# Side-chain replacements in a nanobody against an Xre/MbcA/ParS-like antitoxin

The target is an antitoxin Xre/MbcA/ParS-like toxin-binding domain-containing protein from Pseudomonadota, possibly just one domain of it: MATTIGLFDSVPKDAFQFGYGTDFDARKVSEALRLKKEDVSHLASVSVKSVRYDDAIPEQVRERLAEIANTMNLVAATFDGDVAKAATWFLTRNPLLGDVAPRDMIRLGRYERLRRFIINAMREREPQRYAA

The starting binder is a 115-residue nanobody: EVQLVESGGGLVQTGDSLRLSCAASGSISGIFIMAWFRQAPGKQRELVARVTYSGRTYYADFAKVRFTISRDTAKQTVYLQMSSLRPEDTAVYYCAVLSLSARYWGQGTQVTVSS

Modelled complex:
Amino acid sequence: MATTIGLFDSVPKDAFQFGYGTDFDARKVSEALRLKKEDVSHLASVSVKSVRYDDAIPEQVRERLAEIANTMNLVAATFDGDVAKAATWFLTRNPLLGDVAPRDMIRLGRYERLRRFIINAMREREPQRYAA
Amino acid sequence: EVQLVESGGGLVQTGDSLRLSCAASGSISGIFIMAWFRQAPGKQRELVARVTYSGRTYYADFAKVRFTISRDTAKQTVYLQMSSLRPEDTAVYYCAVLSLSARYWGQGTQVTVSS
């Protein structure tokens, strides 16, 4: 039996109802994390004036928010699909992250570190080093 | 508030077996890992074994032949079956619960293996 199947080996259930593909609602992701257009501009590396969520959404914005949406749905899965608890977790300062809220890690460019933290905490794979 | 209560420690002889238990009181929301650590006098606390929410286990090298970790998710309880004990296994054994928001530690249970 495979021992390396991880939570990121497949697309998570869309508990937050963000949608997929052409039905993806990028605005809903931004609202769930309470991101200002300036935050989205920074995390997607586009000008603030180009931030929009309609059919003219810049591809960089759509792709970045879709990636974040998948991570939010993964965390929701750890709370048995309870999106309110998952949203609260993202919005609350976390001592295990240096007393920074996960949403603040996202808007400050530390998204990959946050993803690794979530993966390690859920551990479907053997870690290289245990974090205390 | 989550509290962890270890039991099953004691004084045994080389070659004996011992089973440690640890129960978590209180509600733990979401996925959590349960683990055993140990600390011998004058040494740093070290991982013995852990078990994930899905039941996957991981062991330190010194433990993977002689020790078995298991969990009862419904009772929020983790066990450590220790076999072929050696004096080098003498330590305080600590139960841990690791969640996305917090780490919880027990008070520890002493295991002493005499020659």

Residues are numbered sequentially along each chain, without an antibody numbering scheme. All structures and outcomes here are computed, and none is measured.

The site combines helical target residues, including T78 and W89, with loops around N94 and from R123 onward. The binder's CDR1 meets target T78 through I31. In CDR2, binder R50, T52, S54, R56 and Y58 lie along the target's R123 to Y130 stretch. In CDR3, binder L100 and S101 meet target W89, while R103 rests against target L96. Each mutant is made from the best design so far, called the baseline, and compared with it.

1. L100W, in CDR3, comes out behind in the prediction. The leucine sits against target T78, W89 and I118, and its backbone hydrogen bonds to W89 and N94. With tryptophan the binder cannot be placed reliably, perhaps because the indole is too bulky for that space.

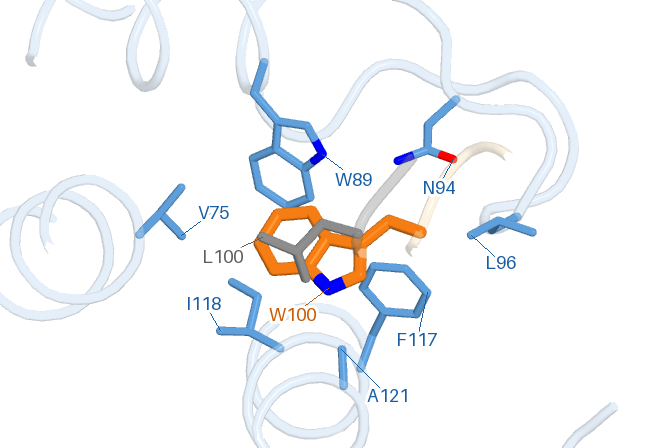
L100W overlaid on the baseline near target W89, N94 and I118, with the old side chain gray, the new one orange and target residues blue. Dashes in these pictures mark polar contacts in a single prediction; the discussion ignores those that don't recur across predictions.

2. R50F, in CDR2, is expected to reduce affinity. The arginine touches target P127 and Y130 but also lies near the like charge of R123. Phenylalanine would remove that repulsion, yet no dependable binding mode emerges. Arginine's flexibility or hydrogen bonding may outweigh the cost of its charge.

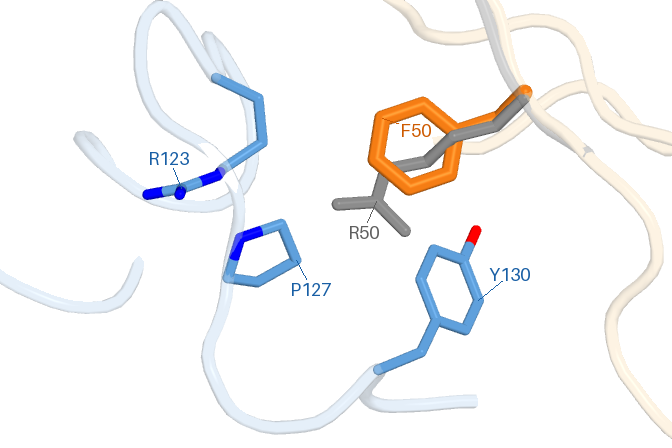
R50F superimposed on the baseline, beside target R123, P127 and Y130.

3. S54T, in CDR2, leaves the modelled interaction about the same. Serine's hydrogen bond to target E124 disappears, and threonine finds no lasting partner. Binder Y58 also loses touch with target P127, and binder L100 with T78. These losses do not explain the neutral result. The baseline keeps serine.

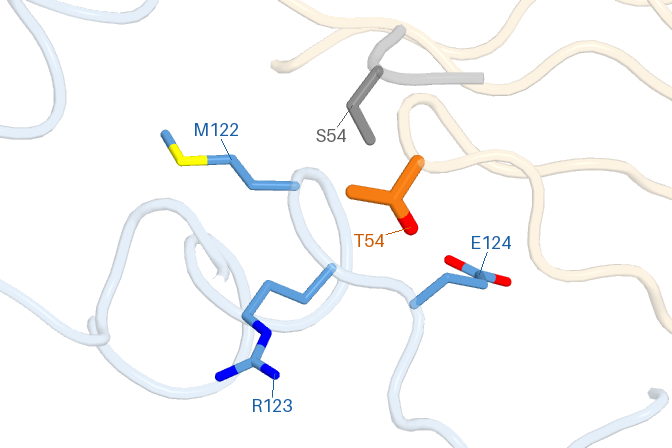
S54T with target M122, R123 and E124.

4. With T52S in CDR2 and A102G and R103Y in CDR3, the modelled interface deteriorates. In the baseline, T52 leans on target R123 and R103 on target L96, which A102 only grazes. The mutant's position is uncertain, and this comparison cannot divide the loss among the replacements.

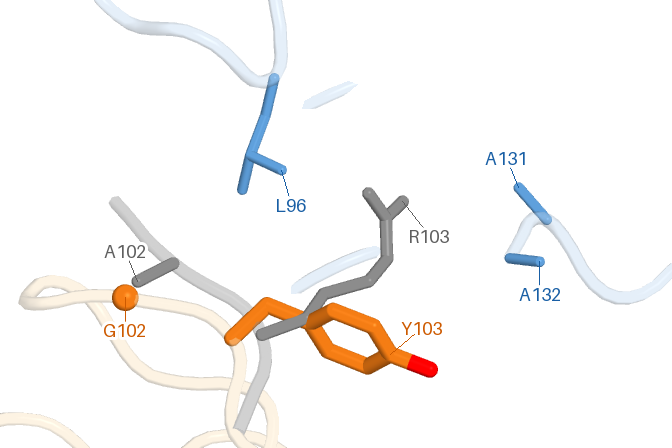
R103Y and A102G overlaid on the baseline, near target L96, A131 and A132.

5. S101D, in CDR3, gives a predicted loss. The serine hydrogen bonds to target W89, whereas the aspartate mutant has no trustworthy placement. A carboxylate is costly to shield from water, so it may suit this rather nonpolar spot less well than a small hydroxyl does.

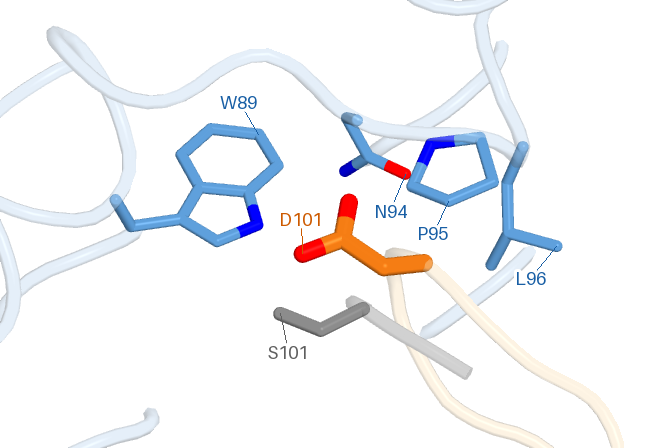
S101D superimposed on the baseline, with target W89, N94, P95 and L96.

6. R50L, R56L and Y58R, all in CDR2, together make the modelled interaction weaker. Beforehand, R50 contacts target P127 and Y130, and R56 hydrogen bonds to the backbone of E124. Binder Y58 lies along target R125 to P127 and bonds to the backbone there. The new contacts are uncertain. Leucine side chains cannot hydrogen bond, which may contribute, but no replacement is tested alone.

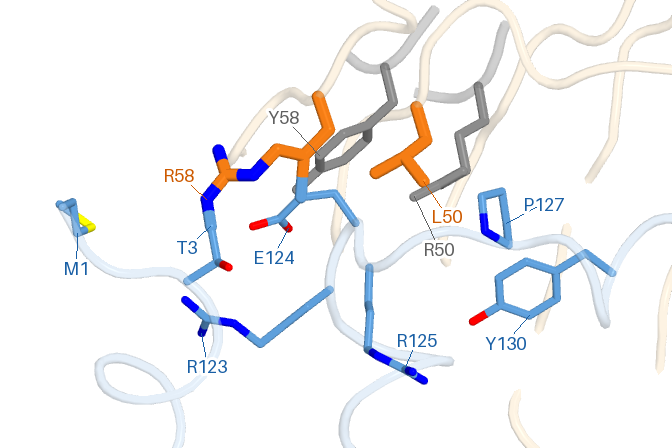
Y58R and R50L near target R123, R125, P127 and Y130.

7. A102G on its own comes out behind in the prediction. Alanine scarcely reaches target L96, so contacts do little to explain why the mutant has no settled placement. Glycine may loosen CDR3 next to L100 and S101. This replacement could account for the loss in mutant 4, though that does not clear the other two.

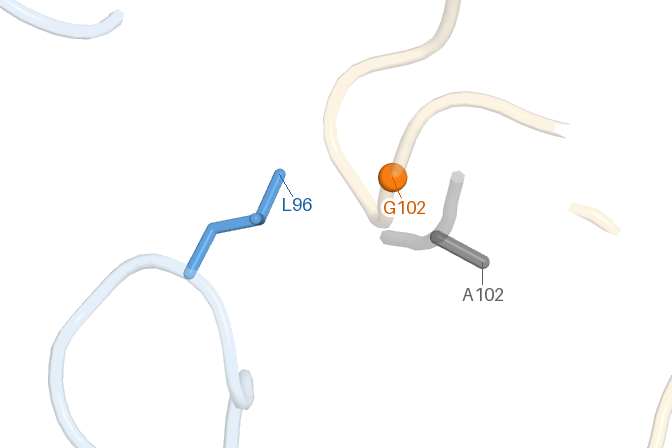
A102G beside target L96.

8. With F32V, in CDR1, the modelled interface improves. Phenylalanine has no consistent contact, whereas valine nestles against target T78 and A121. The binder shifts: I31 gives up its packing and backbone hydrogen bond with target T78, and I33 leaves target R123. The smaller, branched side chain plausibly allows a better seating on the helices. This mutant becomes the baseline.

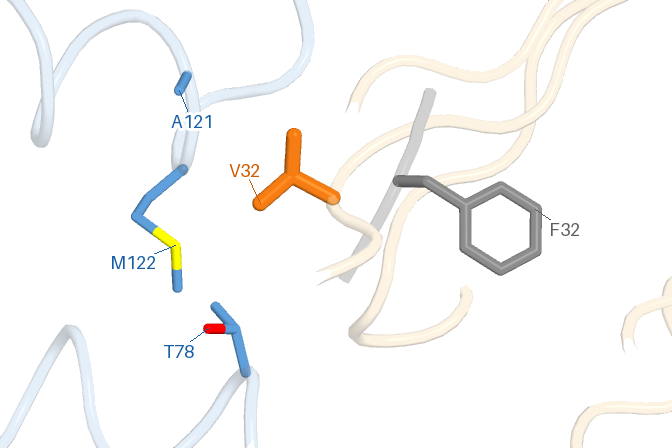
F32V with target T78, A121 and M122.

9. R50T in CDR2, with S101R and R103L in CDR3, brings a large predicted loss. In the shifted baseline, R50 lies against target E124, R125 and P127 and hydrogen bonds to the E124 backbone. Binder S101 bonds to target W89, while R103 touches target L96 and Y130 and bonds to the Y130 backbone. The mutant cannot be positioned with confidence. All these interactions are put at risk together, so the cause stays unresolved.

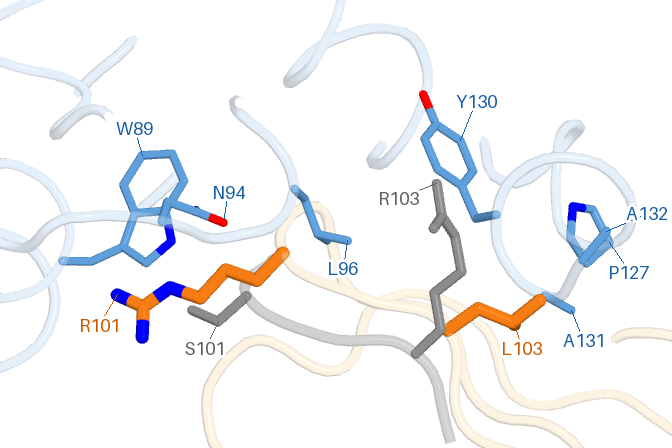
S101R and R103L overlaid on the baseline, near target W89, L96 and Y130.

10. L100T is expected to reduce affinity sharply. The leucine now fits among target V75, T78 and W89, with its backbone still bonded to W89 and N94. Threonine yields no reliable complex. Being shorter and more polar, it probably fills this hydrophobic hollow poorly.

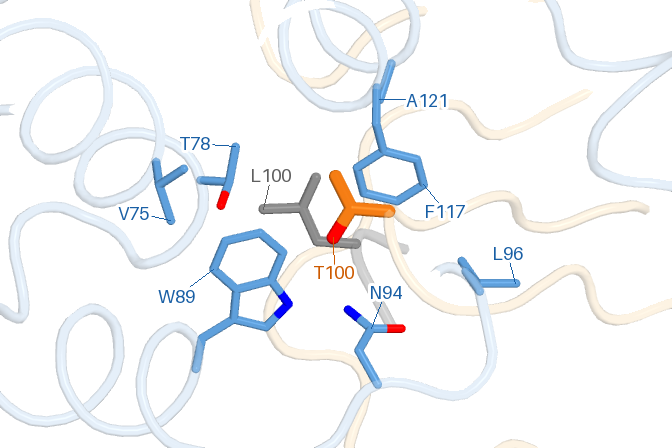
L100T superimposed on the baseline, among target V75, T78, W89 and F117.

11. I33R, in CDR1, produces a predicted gain. Isoleucine only brushes target A121 and R125, while arginine hydrogen bonds to the backbone of N120. Binder R50 loses its contact with target P127. A long side chain with a donor at its tip seems to make better use of this position. R33 joins V32 in the baseline.

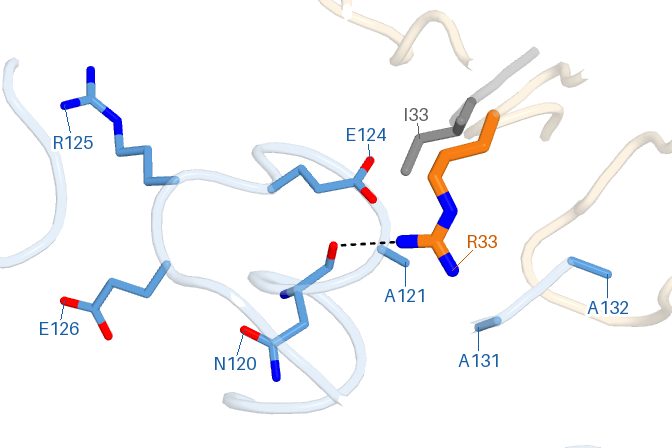
I33R near target N120, A121, R125 and A132.

12. S99T, in CDR3, makes no appreciable difference to the prediction. Both serine and threonine merely skim target L96, so the extra methyl group apparently has little to act on. The replacement is not carried forward.

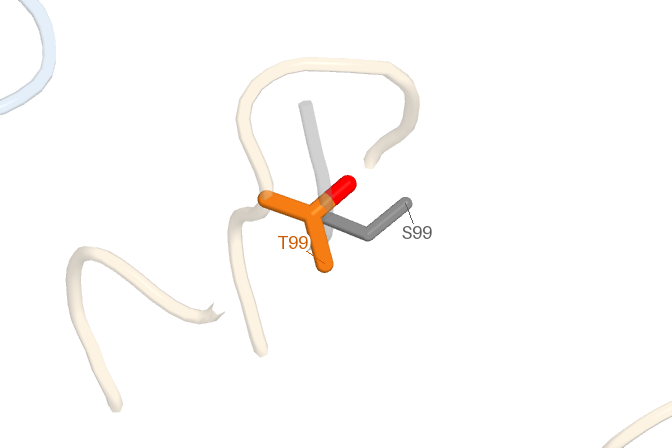
S99T, with no target residue close enough to be drawn.

13. S29D in CDR1, with T52Y and Y53R in CDR2, makes the modelled interaction stronger. D29 keeps serine's contact with target F79 and adds packing and a salt bridge with K85. Y52 touches target E124, as threonine does, and also hydrogen bonds to the R125 backbone. At position 53, tyrosine lies against target A77, T78 and M122 and bonds to the A77 backbone. Arginine instead rests on T78, bonds to its backbone and forms a salt bridge with D80. Elsewhere, binder L47 and R50 gain contact with target P127 and binder Y58 with E126, while V32 loses target T78. Charge pairing is a plausible reason for the gain, but no single replacement can be credited. All three enter the baseline.

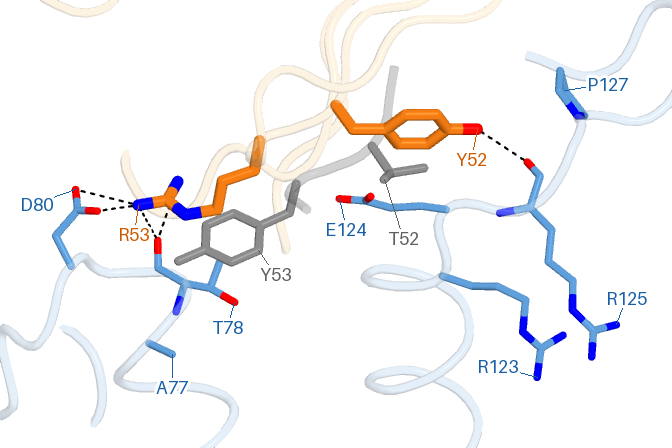
Y53R and T52Y with target T78, D80, E124 and R125.

14. With L100N the modelled interface deteriorates severely. The baseline leucine contacts target T78 and W89 and retains its backbone hydrogen bonds, but the mutant's placement is unclear. Asparagine is fairly close to leucine in size, which suggests that nonpolar character matters here as well as fit.

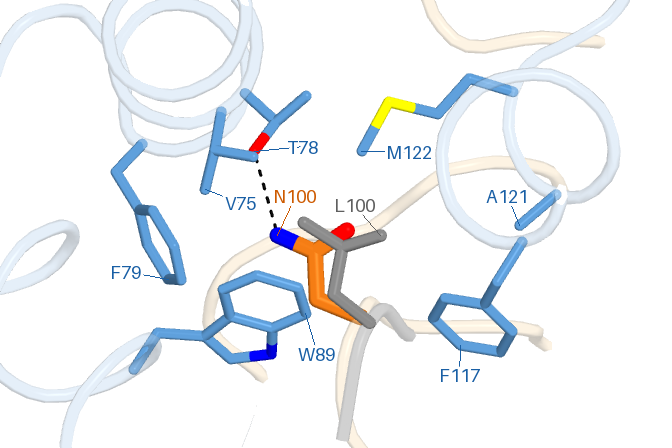
L100N among target V75, T78, W89 and F117.

15. R33E in CDR1, with L100R and S101D in CDR3, comes out far behind in the prediction. In the current baseline, R33 hydrogen bonds to the backbone of target A132, while L100 and S101 hold target W89. No convincing arrangement is found for the mutant. It reverses one charge and puts two more beside a hydrophobic patch. S101D was already unfavorable in the starting design, but each replacement's share here is unknown.

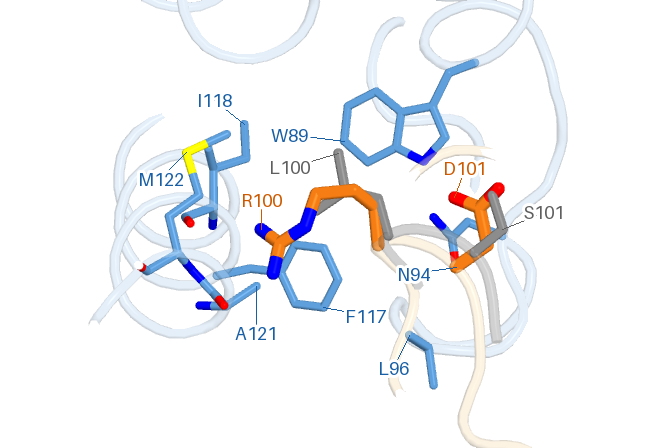
L100R and S101D overlaid on the baseline, near target W89, N94 and F117.

16. L100Q makes the modelled interaction much weaker. Leucine's packing against target T78 and W89 gives way to an ill-defined complex. Glutamine has more reach than asparagine, but its polar amide presumably suits these surroundings no better.

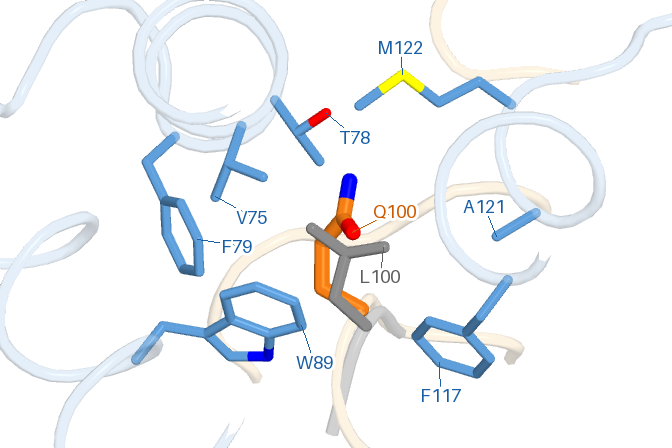
L100Q superimposed on the baseline, with target T78, F79, W89 and F117.

17. G30L, in CDR1, leads to a large predicted loss. Glycine hardly touches target T78 and F79, whereas leucine presses against both and reaches W89. Meanwhile, packing is lost between binder D29 and target K85, binder L100 and target T78, and binder W105 and target A132. The added bulk may displace its neighbors, or the loop may need glycine's backbone freedom. New contacts at one position can evidently come at a cost elsewhere.

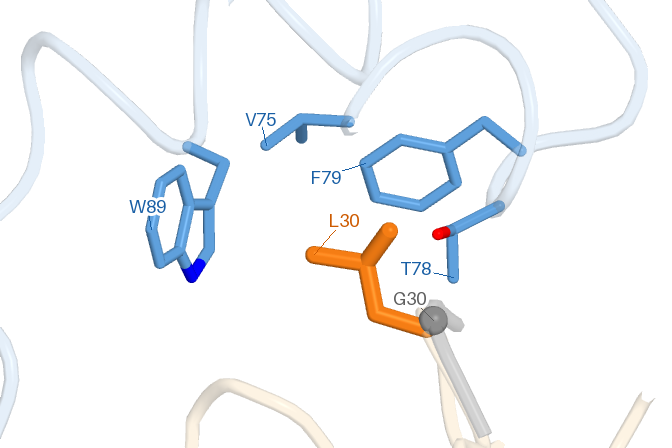
G30L with target V75, T78, F79 and W89.

18. L100Y is expected to reduce affinity greatly. Where leucine sits against target T78 and W89, tyrosine leaves the binding mode undetermined. As with tryptophan, a large, flat ring probably has an unsuitable shape for the hollow.

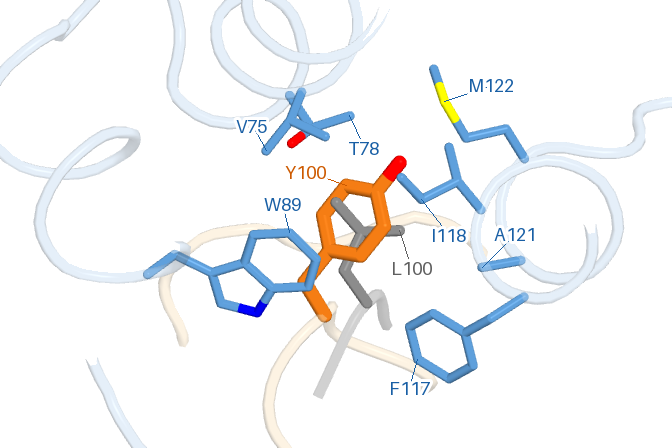
L100Y among target T78, W89, F117 and I118.

The best design overall is mutant 13, which carries S29D, F32V, I33R, T52Y and Y53R. It comes out far ahead of the starting nanobody in the prediction, and its interface is modelled with confidence.

Its sequence is: EVQLVESGGGLVQTGDSLRLSCAASGSIDGIVRMAWFRQAPGKQRELVARVYRSGRTYYADFAKVRFTISRDTAKQTVYLQMSSLRPEDTAVYYCAVLSLSARYWGQGTQVTVSS

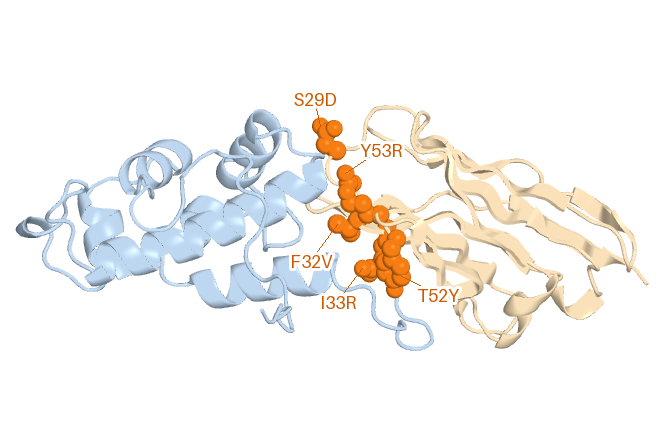
The whole final complex, with the target pale blue, the binder pale orange and the side chains that differ from the start as orange spheres.

Against this target, the predictions most clearly favor leucine at binder position 100, where it meets target T78 and W89 and its backbone bonds to W89 and N94. Beside it they favor serine at 101, bonded to target W89, and alanine over glycine at 102. In CDR1 they prefer glycine at 30, a compact hydrophobic valine at 32 against target A121, and a long donor, arginine, at 33 to reach the target backbone.

The predictions also favor, as a set, aspartate at 29 opposite target K85, arginine at 53 opposite target D80, and tyrosine at 52 reaching the R125 backbone. Binder R50, S54, R56 and Y58 line the target loop from E124 onward. Framework residues F37, E46, L47 and W105 meet its P127 to A132 portion, although their importance is untested.

The changes to avoid, by these predictions, are aromatic or polar side chains at 100, aspartate at 101, glycine at 102, leucine's bulk at 30, phenylalanine at 50, and replacing R50, R56 and Y58 all at once.